# A helical minibinder against a bacterial DNA repair methyltransferase

The target was a bacterial methylated-DNA--protein-cysteine methyltransferase, a protein that repairs DNA by moving a methyl group from a damaged base onto one of its own cysteines. The site combined a stretch of strand and loop near the N-terminus with the C-terminal helical region and the loop leading into it.

Target sequence: MLLYDYLDTPIGILEIACDENYIFGICFTDQRKKTSSSLLSKQAKHELKEYFEGRRTAFSLPLRLDGTPFQKEVWKALYEIPYARTCSYKDIAVKIGRPGAARAVGQACNKNPIAIVIPCHRVIGSSKKLVGYAGGPEKKLYLLNLEQNLLKLSGQ

Starting binder, 86 residues: GPEDFPSKEAYRIYQQIGLQIRLLNFRFKVIGLLLKDYARLKKKKLKSKDDKAWIEEIKKFVPLIYNKAQESRKKLARYIKEFLKQ

Computed backbone of the complex, before any changes:
Amino acid sequence: MLLYDYLDTPIGILEIACDENYIFGICFTDQRKKTSSSLLSKQAKHELKEYFEGRRTAFSLPLRLDGTPFQKEVWKALYEIPYARTCSYKDIAVKIGRPGAARAVGQACNKNPIAIVIPCHRVIGSSKKLVGYAGGPEKKLYLLNLEQNLLKLSGQ
Amino acid sequence: GPEDFPSKEAYRIYQQIGLQIRLLNFRFKVIGLLLKDYARLKKKKLKSKDDKAWIEEIKKFVPLIYNKAQESRKKLARYIKEFLKQ
Repeated sequence: MLLYDYLDTPIGILEIACDENYIFGICFTDQRKKTSSSLLSKQAKHELKEYFEGRRTAFSLPLRLDGTPFQKEVWKALYEIPYARTCSYKDIAVKIGRPGAARAVGQACNKNPIAIVIPCHRVIGSSKKLVGYAGGPEKKLYLLNLEQNLLKLSGQ
Repeated sequence: GPEDFPSKEAYRIYQQIGLQIRLLNFRFKVIGLLLKDYARLKKKKLKSKDDKAWIEEIKKFVPLIYNKAQESRKKLARYIKEFLKQ
């Protein structure tokens, strides 16, 4: 049975879906529901809090991904994008051995079940175009700015 | 905490006020970052194809982000009104 826990962040509420062994989902939500915490969800909240505070660059959370074989290939490739680095959709398509599949890669990114920890916000268009993000383009921009000033907007 | 408020409902309204304020702040911060970059690119004498595309993206997304911010502002106004009835 899945447990649902919640974290306030500067850009919204994150819902964490887990059991005692794995994280299955992290997604933005408009409302809290009844909270069921575990040791794992508390660890996830701790690591995410450190991330938003700029003190964490990598996660050590056990993930369980459910999706098509293609989606999982994409999400595993996304997981490998380092903090403060970006790739294009074409780069990911090439990495998974499907160089003509950039559009399908984008569709898989939009279905990312575990926001931030699987860093689909780090995939951008070749011209720096804002490409779809499940949480909206403003969340993607916030996360990119938090990680490295990809917009070169440190605020001063 | 919740015991500092007249009721559990008052506390939950207060939490919603905090959320809407955070969402407003975050979206206006992003708008500000985009407009600063827009101004930098418009001043540039020689614009690359990528520069021109980014200008057009900013023109597209700033109004959309602003509309989302206005939705948060409207919710905030309603929650403040409801809180002051507690």

All structures and changes in binding described here were computed from predicted complexes, not measured.

The starting binder laid two helices across the site. Helix 1 ran from the target's Asp8 and Ile13, past Ile11, and along the target helix carrying Glu138, Leu141, Tyr142 and Asn145. Helix 2 met the target loop from Lys128 to Leu130, along with Pro137 and Glu138. Each step mutated the binder, beginning from the best design so far.

## The face against the target's C-terminal helix

Versus the starting design, the first variant, K29R/E57L, was predicted to bind far worse. The binder's Lys29, on helix 1, had only grazed the target's Asn145, while Glu57, on helix 2, had rested against the target's Lys129. The variant could not be placed reliably, so there were no new contacts to read. Leucine removed a negative charge beside a target lysine, and arginine kept the charge at position 29 while adding bulk. Either might have been responsible, and neither was kept.

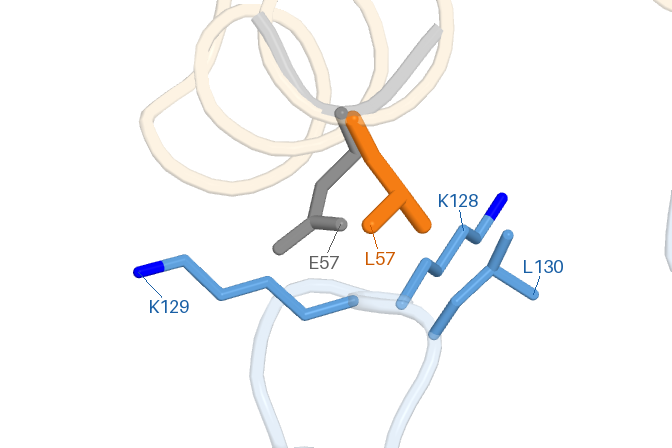
E57L, with the variant laid onto the earlier design's pose, showing the old side chain in gray, the new one in orange and the target's Lys128, Lys129 and Leu130 in blue. Each close-up shows one of several predicted models, with close polar atoms joined by dashes; only those that persist from model to model count as bonds in the text.

In the next step, the F26Y/D37F variant's modelled binding fell far short of the starting design's. The binder's Phe26 had sat midway along helix 1, among the target's Ile11, Glu138, Lys139 and Tyr142, whereas Asp37, farther along, had no consistent partner. No dependable complex emerged for the variant. A tyrosine hydroxyl may have been hard to bury at position 26, or a phenylalanine may have been awkward at the edge of the site, but the pair could not separate these explanations. Both mutations were dropped.

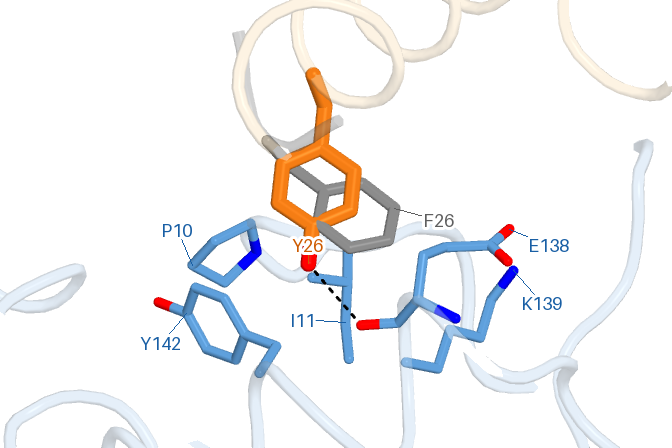
F26Y among the target's Pro10, Ile11, Glu138, Lys139 and Tyr142.

F26M, in the middle of the binding face, favored binding in the prediction. Methionine still lay against the target's Ile11, Glu138 and Tyr142, although the contact with Lys139 lapsed. The gain therefore probably came from a better fit: a flexible, nonpolar chain can settle between an isoleucine, an aromatic ring and the carbon stem of a glutamate in ways a rigid phenyl ring cannot. This variant became the best design so far.

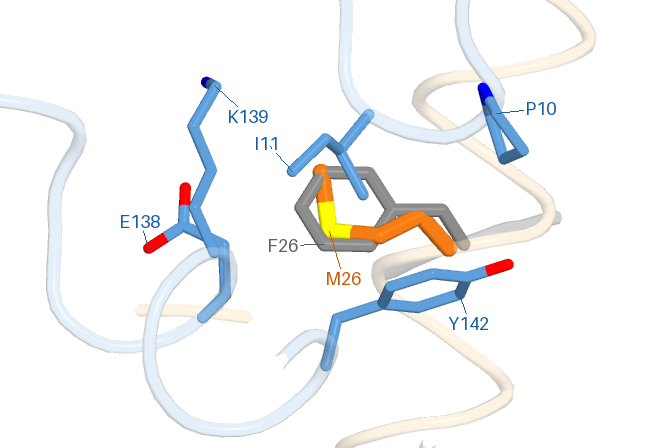
F26M with the target's Pro10, Ile11, Glu138, Lys139 and Tyr142 around it.

## Helix 1, from the target's N-terminal loop to its Leu141

L19V/L34R greatly weakened predicted binding relative to the Met26 design. The binder's Leu19 had covered the target's Gly12 and Ile13, and its Leu34, about four turns away, had leaned on the target's Leu141. With both changed, the binder had no well-defined position. Valine has a shorter reach and is less comfortable in a helix, while arginine brought charge to a nonpolar contact, so both were plausible causes. The leucines stayed.

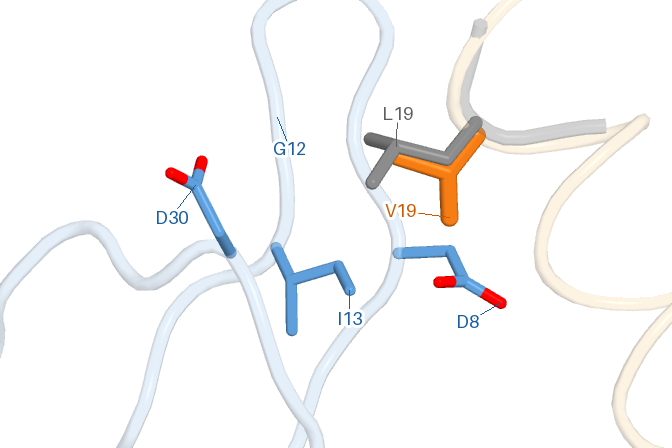
L19V, with the variant laid onto the earlier design's pose, near the target's Asp8, Gly12, Ile13 and Asp30.

The following step examined L23Y, and computed binding was enhanced by it. The binder's Leu23 had merely brushed the target's Ile11 and Gly12. Tyrosine packed against both and formed a hydrogen bond to the target's Asp30, and nearby the binder's Met26 picked up contact with the target's Lys139. Tyrosine seemed to suit this mixed surface, offering a ring to the nonpolar loop and a hydroxyl to the acid beside it. Tyr23 was carried forward with Met26.

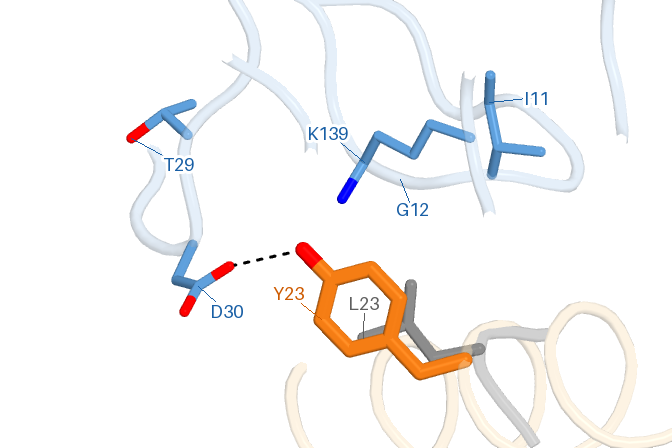
L23Y beside the target's Ile11, Gly12, Thr29, Asp30 and Lys139.

Then came L34R on its own. Relative to the best design so far, predicted affinity was sharply lowered. The binder's Leu34 had been in contact with the target's Leu141, and the arginine variant gave no trustworthy binding mode. The likely difficulty was a charged group, which needs water or an acidic partner, facing a hydrocarbon surface. The mutation was discarded. It could have accounted for the earlier L19V/L34R result, although the effect of Val19 itself remained unknown.

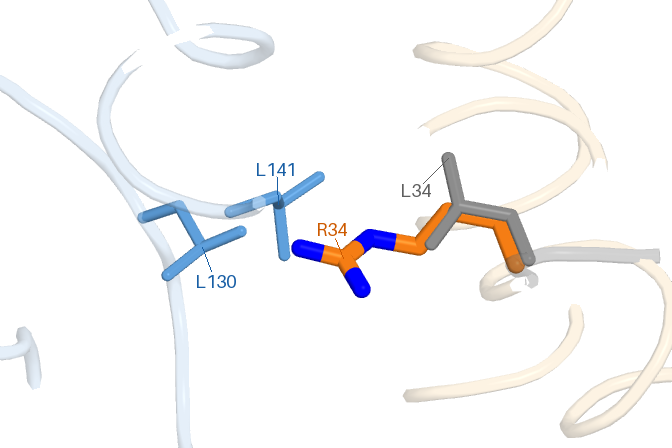
L34R, with the variant laid onto the earlier design's pose, next to the target's Leu130 and Leu141.

Against the best design so far, Y23K was predicted to bind much worse. Lysine made a salt bridge with the target's Asp30 in place of the tyrosine's hydrogen bond, but it gave up the packing against Ile11 and Gly12. Pairing with the acid was apparently not enough. Taken with leucine, which had scarcely reached that surface, this suggested that covering the target loop was much of the tyrosine's value. Tyr23 was retained.

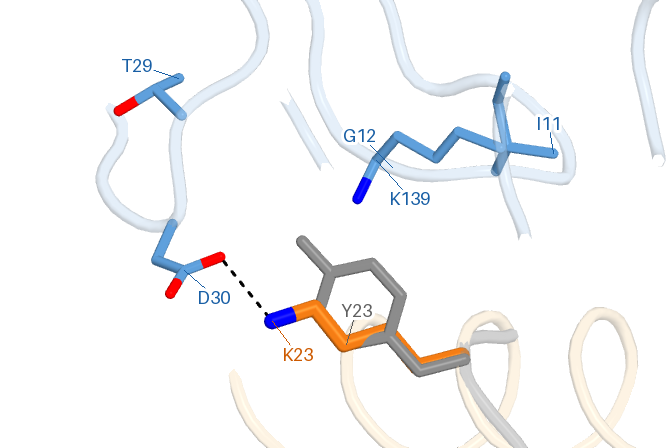
Y23K facing the target's Ile11, Gly12, Thr29, Asp30 and Lys139.

## The middle of the site and helix 2

The M26Q variant's computed binding underperformed the best design so far by a wide margin. The binder's Met26 had been nestled among the target's Ile11, Glu138, Lys139 and Tyr142, and with glutamine the arrangement of the complex became uncertain. Because glutamine is close to methionine in length and flexibility, polarity was the likely cause: its amide would have had to shed water in a spot that seemed to reward nonpolar packing. Methionine stayed.

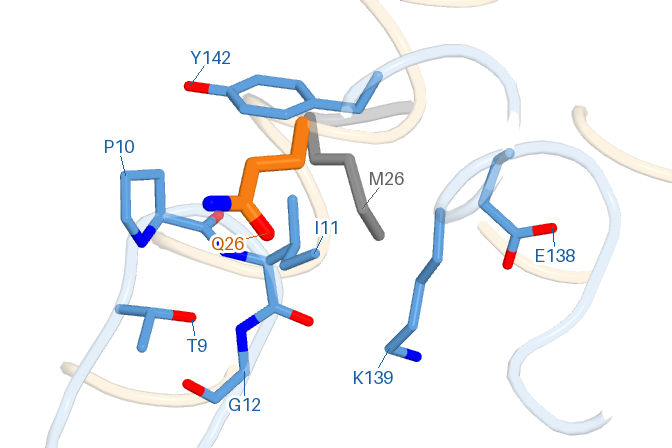
M26Q, with the variant laid onto the earlier design's pose, amid target residues including Ile11, Glu138, Lys139 and Tyr142.

D51E/F61L, on the binding face of helix 2, was predicted to favor binding. The binder's Asp51 had made no lasting contact, whereas the longer glutamate reached the target's C-terminal end, lying against Ser154 and hydrogen bonding to Gln156. Leu61 kept the phenylalanine's contacts with the target's Leu130 and Pro137. Elsewhere, the binder's Trp54 gained contact with the target's Leu153, and its Leu64 with the target's Pro137. The extra reach at position 51 may have helped, or the smaller side chain at 61 may have let the helix seat better, but neither mutation was tried alone. Both joined the best design so far.

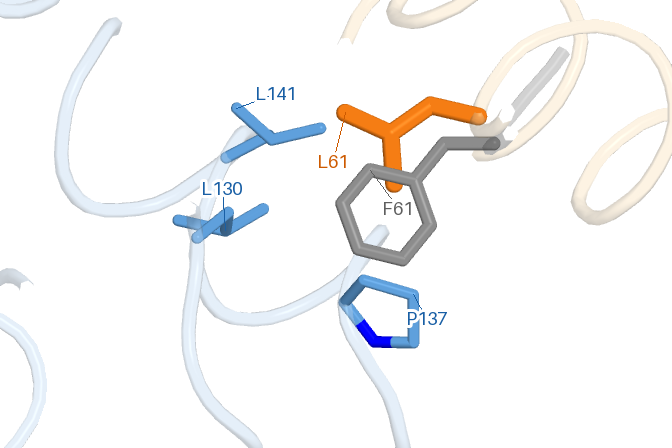
F61L against the target's Leu130, Pro137 and Leu141.

M26R severely weakened modelled binding compared with that new design. Methionine had bridged the target's Ile11 and the helix bearing Glu138, Lys139 and Tyr142, but the arginine variant could not be positioned with confidence. The target's Glu138 might look like an inviting partner, yet it was already paired with the binder's Arg27 and Lys68, and the target's Lys139 was close by. A bulky cation was probably a poor substitute for nonpolar packing there, and it was not kept.

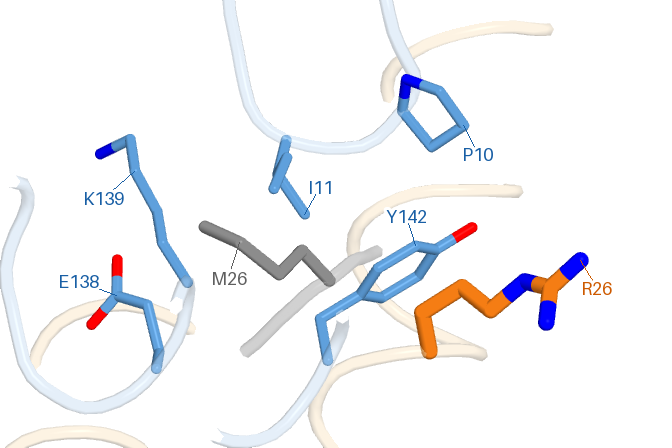
M26R among the target's Pro10, Ile11, Glu138, Lys139 and Tyr142.

## The outer contacts of helix 1

Another step examined R22H, and expected binding was strongly diminished. The binder's Arg22 had lain against the target's Asp8, formed a salt bridge with it and donated a hydrogen bond to the backbone of the target's Thr9. The variant yielded no reliable complex. Histidine is shorter and mostly uncharged at neutral pH, so it presumably could not reproduce that hold on the strand. Arg22 remained.

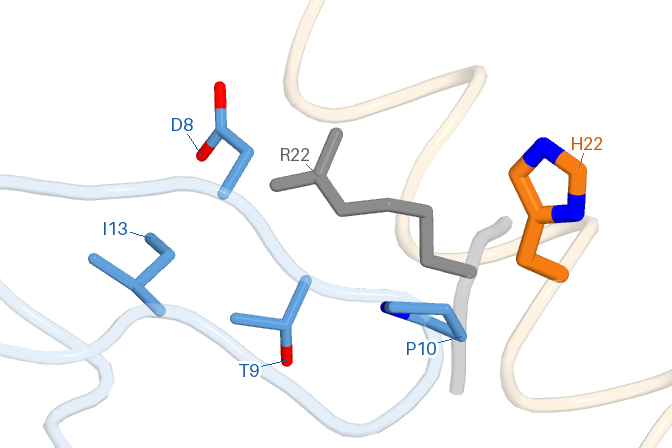
R22H near the target's Asp8, Thr9, Pro10 and Ile13.

Next was D37P, with which predicted affinity dropped far below that of the best design so far. The binder's Asp37 had only skimmed the target's Leu151 and Ser154. Proline packed against the target's Leu150, but the binder as a whole shifted. Its Leu34 now met the target's Asn145, and its Asp50 made a salt bridge with the target's Arg85 and a hydrogen bond to Thr86. At the other end, the binder's Gln16 lost its hydrogen bond to the backbone of the target's Asp30, and Leu19 came off the target's Gly12 and Ile13. Proline lacks the amide hydrogen a helix relies on, so it may have distorted helix 1 at the expense of those distant contacts. Asp37 was kept.

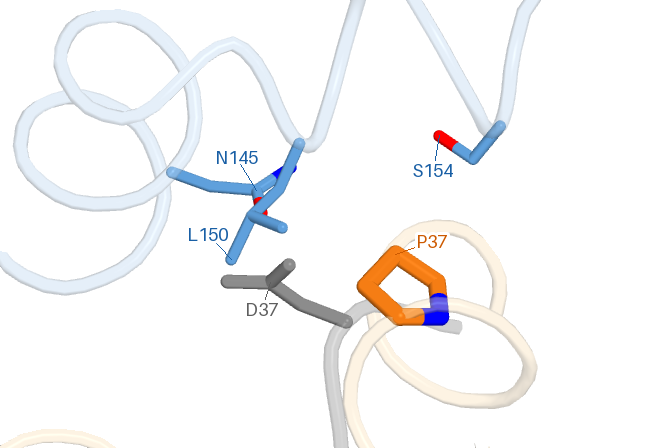
D37P, with the old binder laid onto the new pose, beside the target's Asn145, Leu150 and Ser154.

## Around the target's Glu138 and Ser154

Versus the best design so far, I65K bound far worse in the prediction. The binder's Ile65, on helix 2, had rested on the target's Glu138, and the lysine variant found no clear placement. Although lysine could in principle pair with that glutamate, it probably sacrificed compact nonpolar packing and crowded another positive charge near the binder's Arg27 and Lys68. Isoleucine stayed.

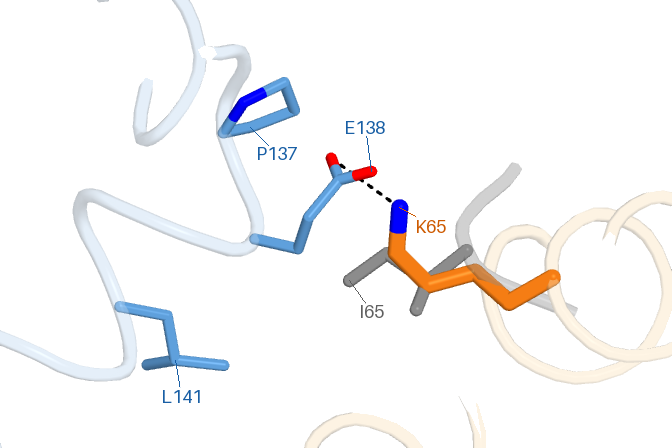
I65K next to the target's Pro137, Glu138 and Leu141.

The M26N variant's predicted binding lagged far behind the best design so far. Where methionine had filled the space between the target's Ile11, Glu138, Lys139 and Tyr142, asparagine left no convincing complex to inspect. Being both shorter and polar, it fitted the inference from glutamine and arginine that this position needed a nonpolar side chain. It was set aside.

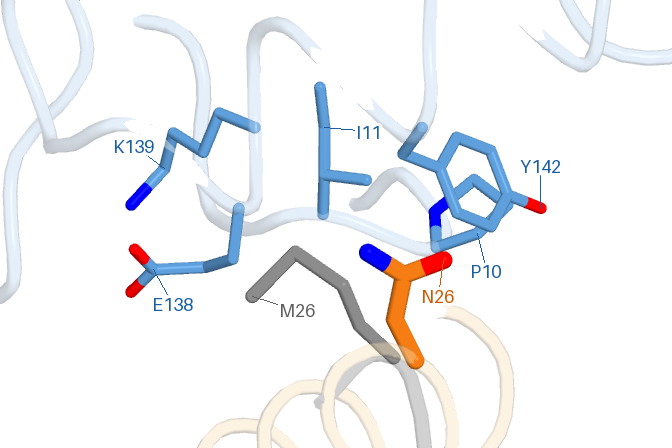
M26N, with the variant laid onto the earlier design's pose, among the target's Pro10, Ile11, Glu138, Lys139 and Tyr142.

S48T, in the loop between the binder's helices, had an essentially neutral influence on computed binding. Ser48 had made only glancing contact with the target's Ser154, and threonine had no persistent partner. The binder's Glu57 gained contact with the target's Lys129, without evident benefit. A conservative change at the periphery seemed to matter little, and Ser48 was retained.

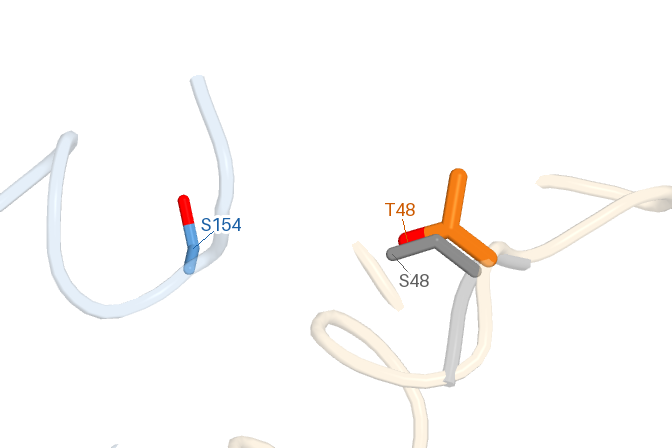
S48T near the target's Ser154.

## What this target wants from a binder

The best design overall carried L23Y/F26M/D51E/F61L and was predicted to bind far better than the start, with a confidently modelled interface.

Final binder sequence: GPEDFPSKEAYRIYQQIGLQIRYLNMRFKVIGLLLKDYARLKKKKLKSKDEKAWIEEIKKLVPLIYNKAQESRKKLARYIKEFLKQ

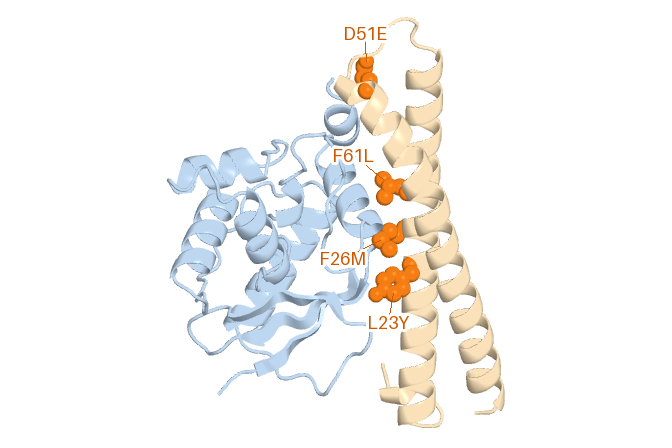
The whole final complex, with the target in pale blue, the binder in pale orange and the side chains that differ from the start as orange spheres.

The predictions favored a nonpolar centre. At binder position 26, between the target's Ile11 and Tyr142, flexible methionine did better than phenylalanine. Leucine at 34 suited the target's Leu141, and isoleucine at 65 suited the flank of its Glu138. The binder's Leu19, Val30, Leu33, Trp54, Leu61 and Leu64 extended this surface, though none was tested alone.

Around that centre, the predictions favored side chains that combined packing with a polar interaction: arginine at 22 against the target's Asp8 and Thr9, and tyrosine at 23 across its Ile11 and Gly12 to Asp30. Glutamate at 51, reaching the target's C-terminus, was favored together with leucine at 61, while the binder's Arg27 and Lys68 supplied the charge partners for the target's Glu138.

They disfavored amides or arginine at 26, histidine at 22 and proline within helix 1 at 37. They also consistently disfavored trading a packing side chain for a positive charge, whether at 23, 26, 34 or 65, even where a target acid lay within reach.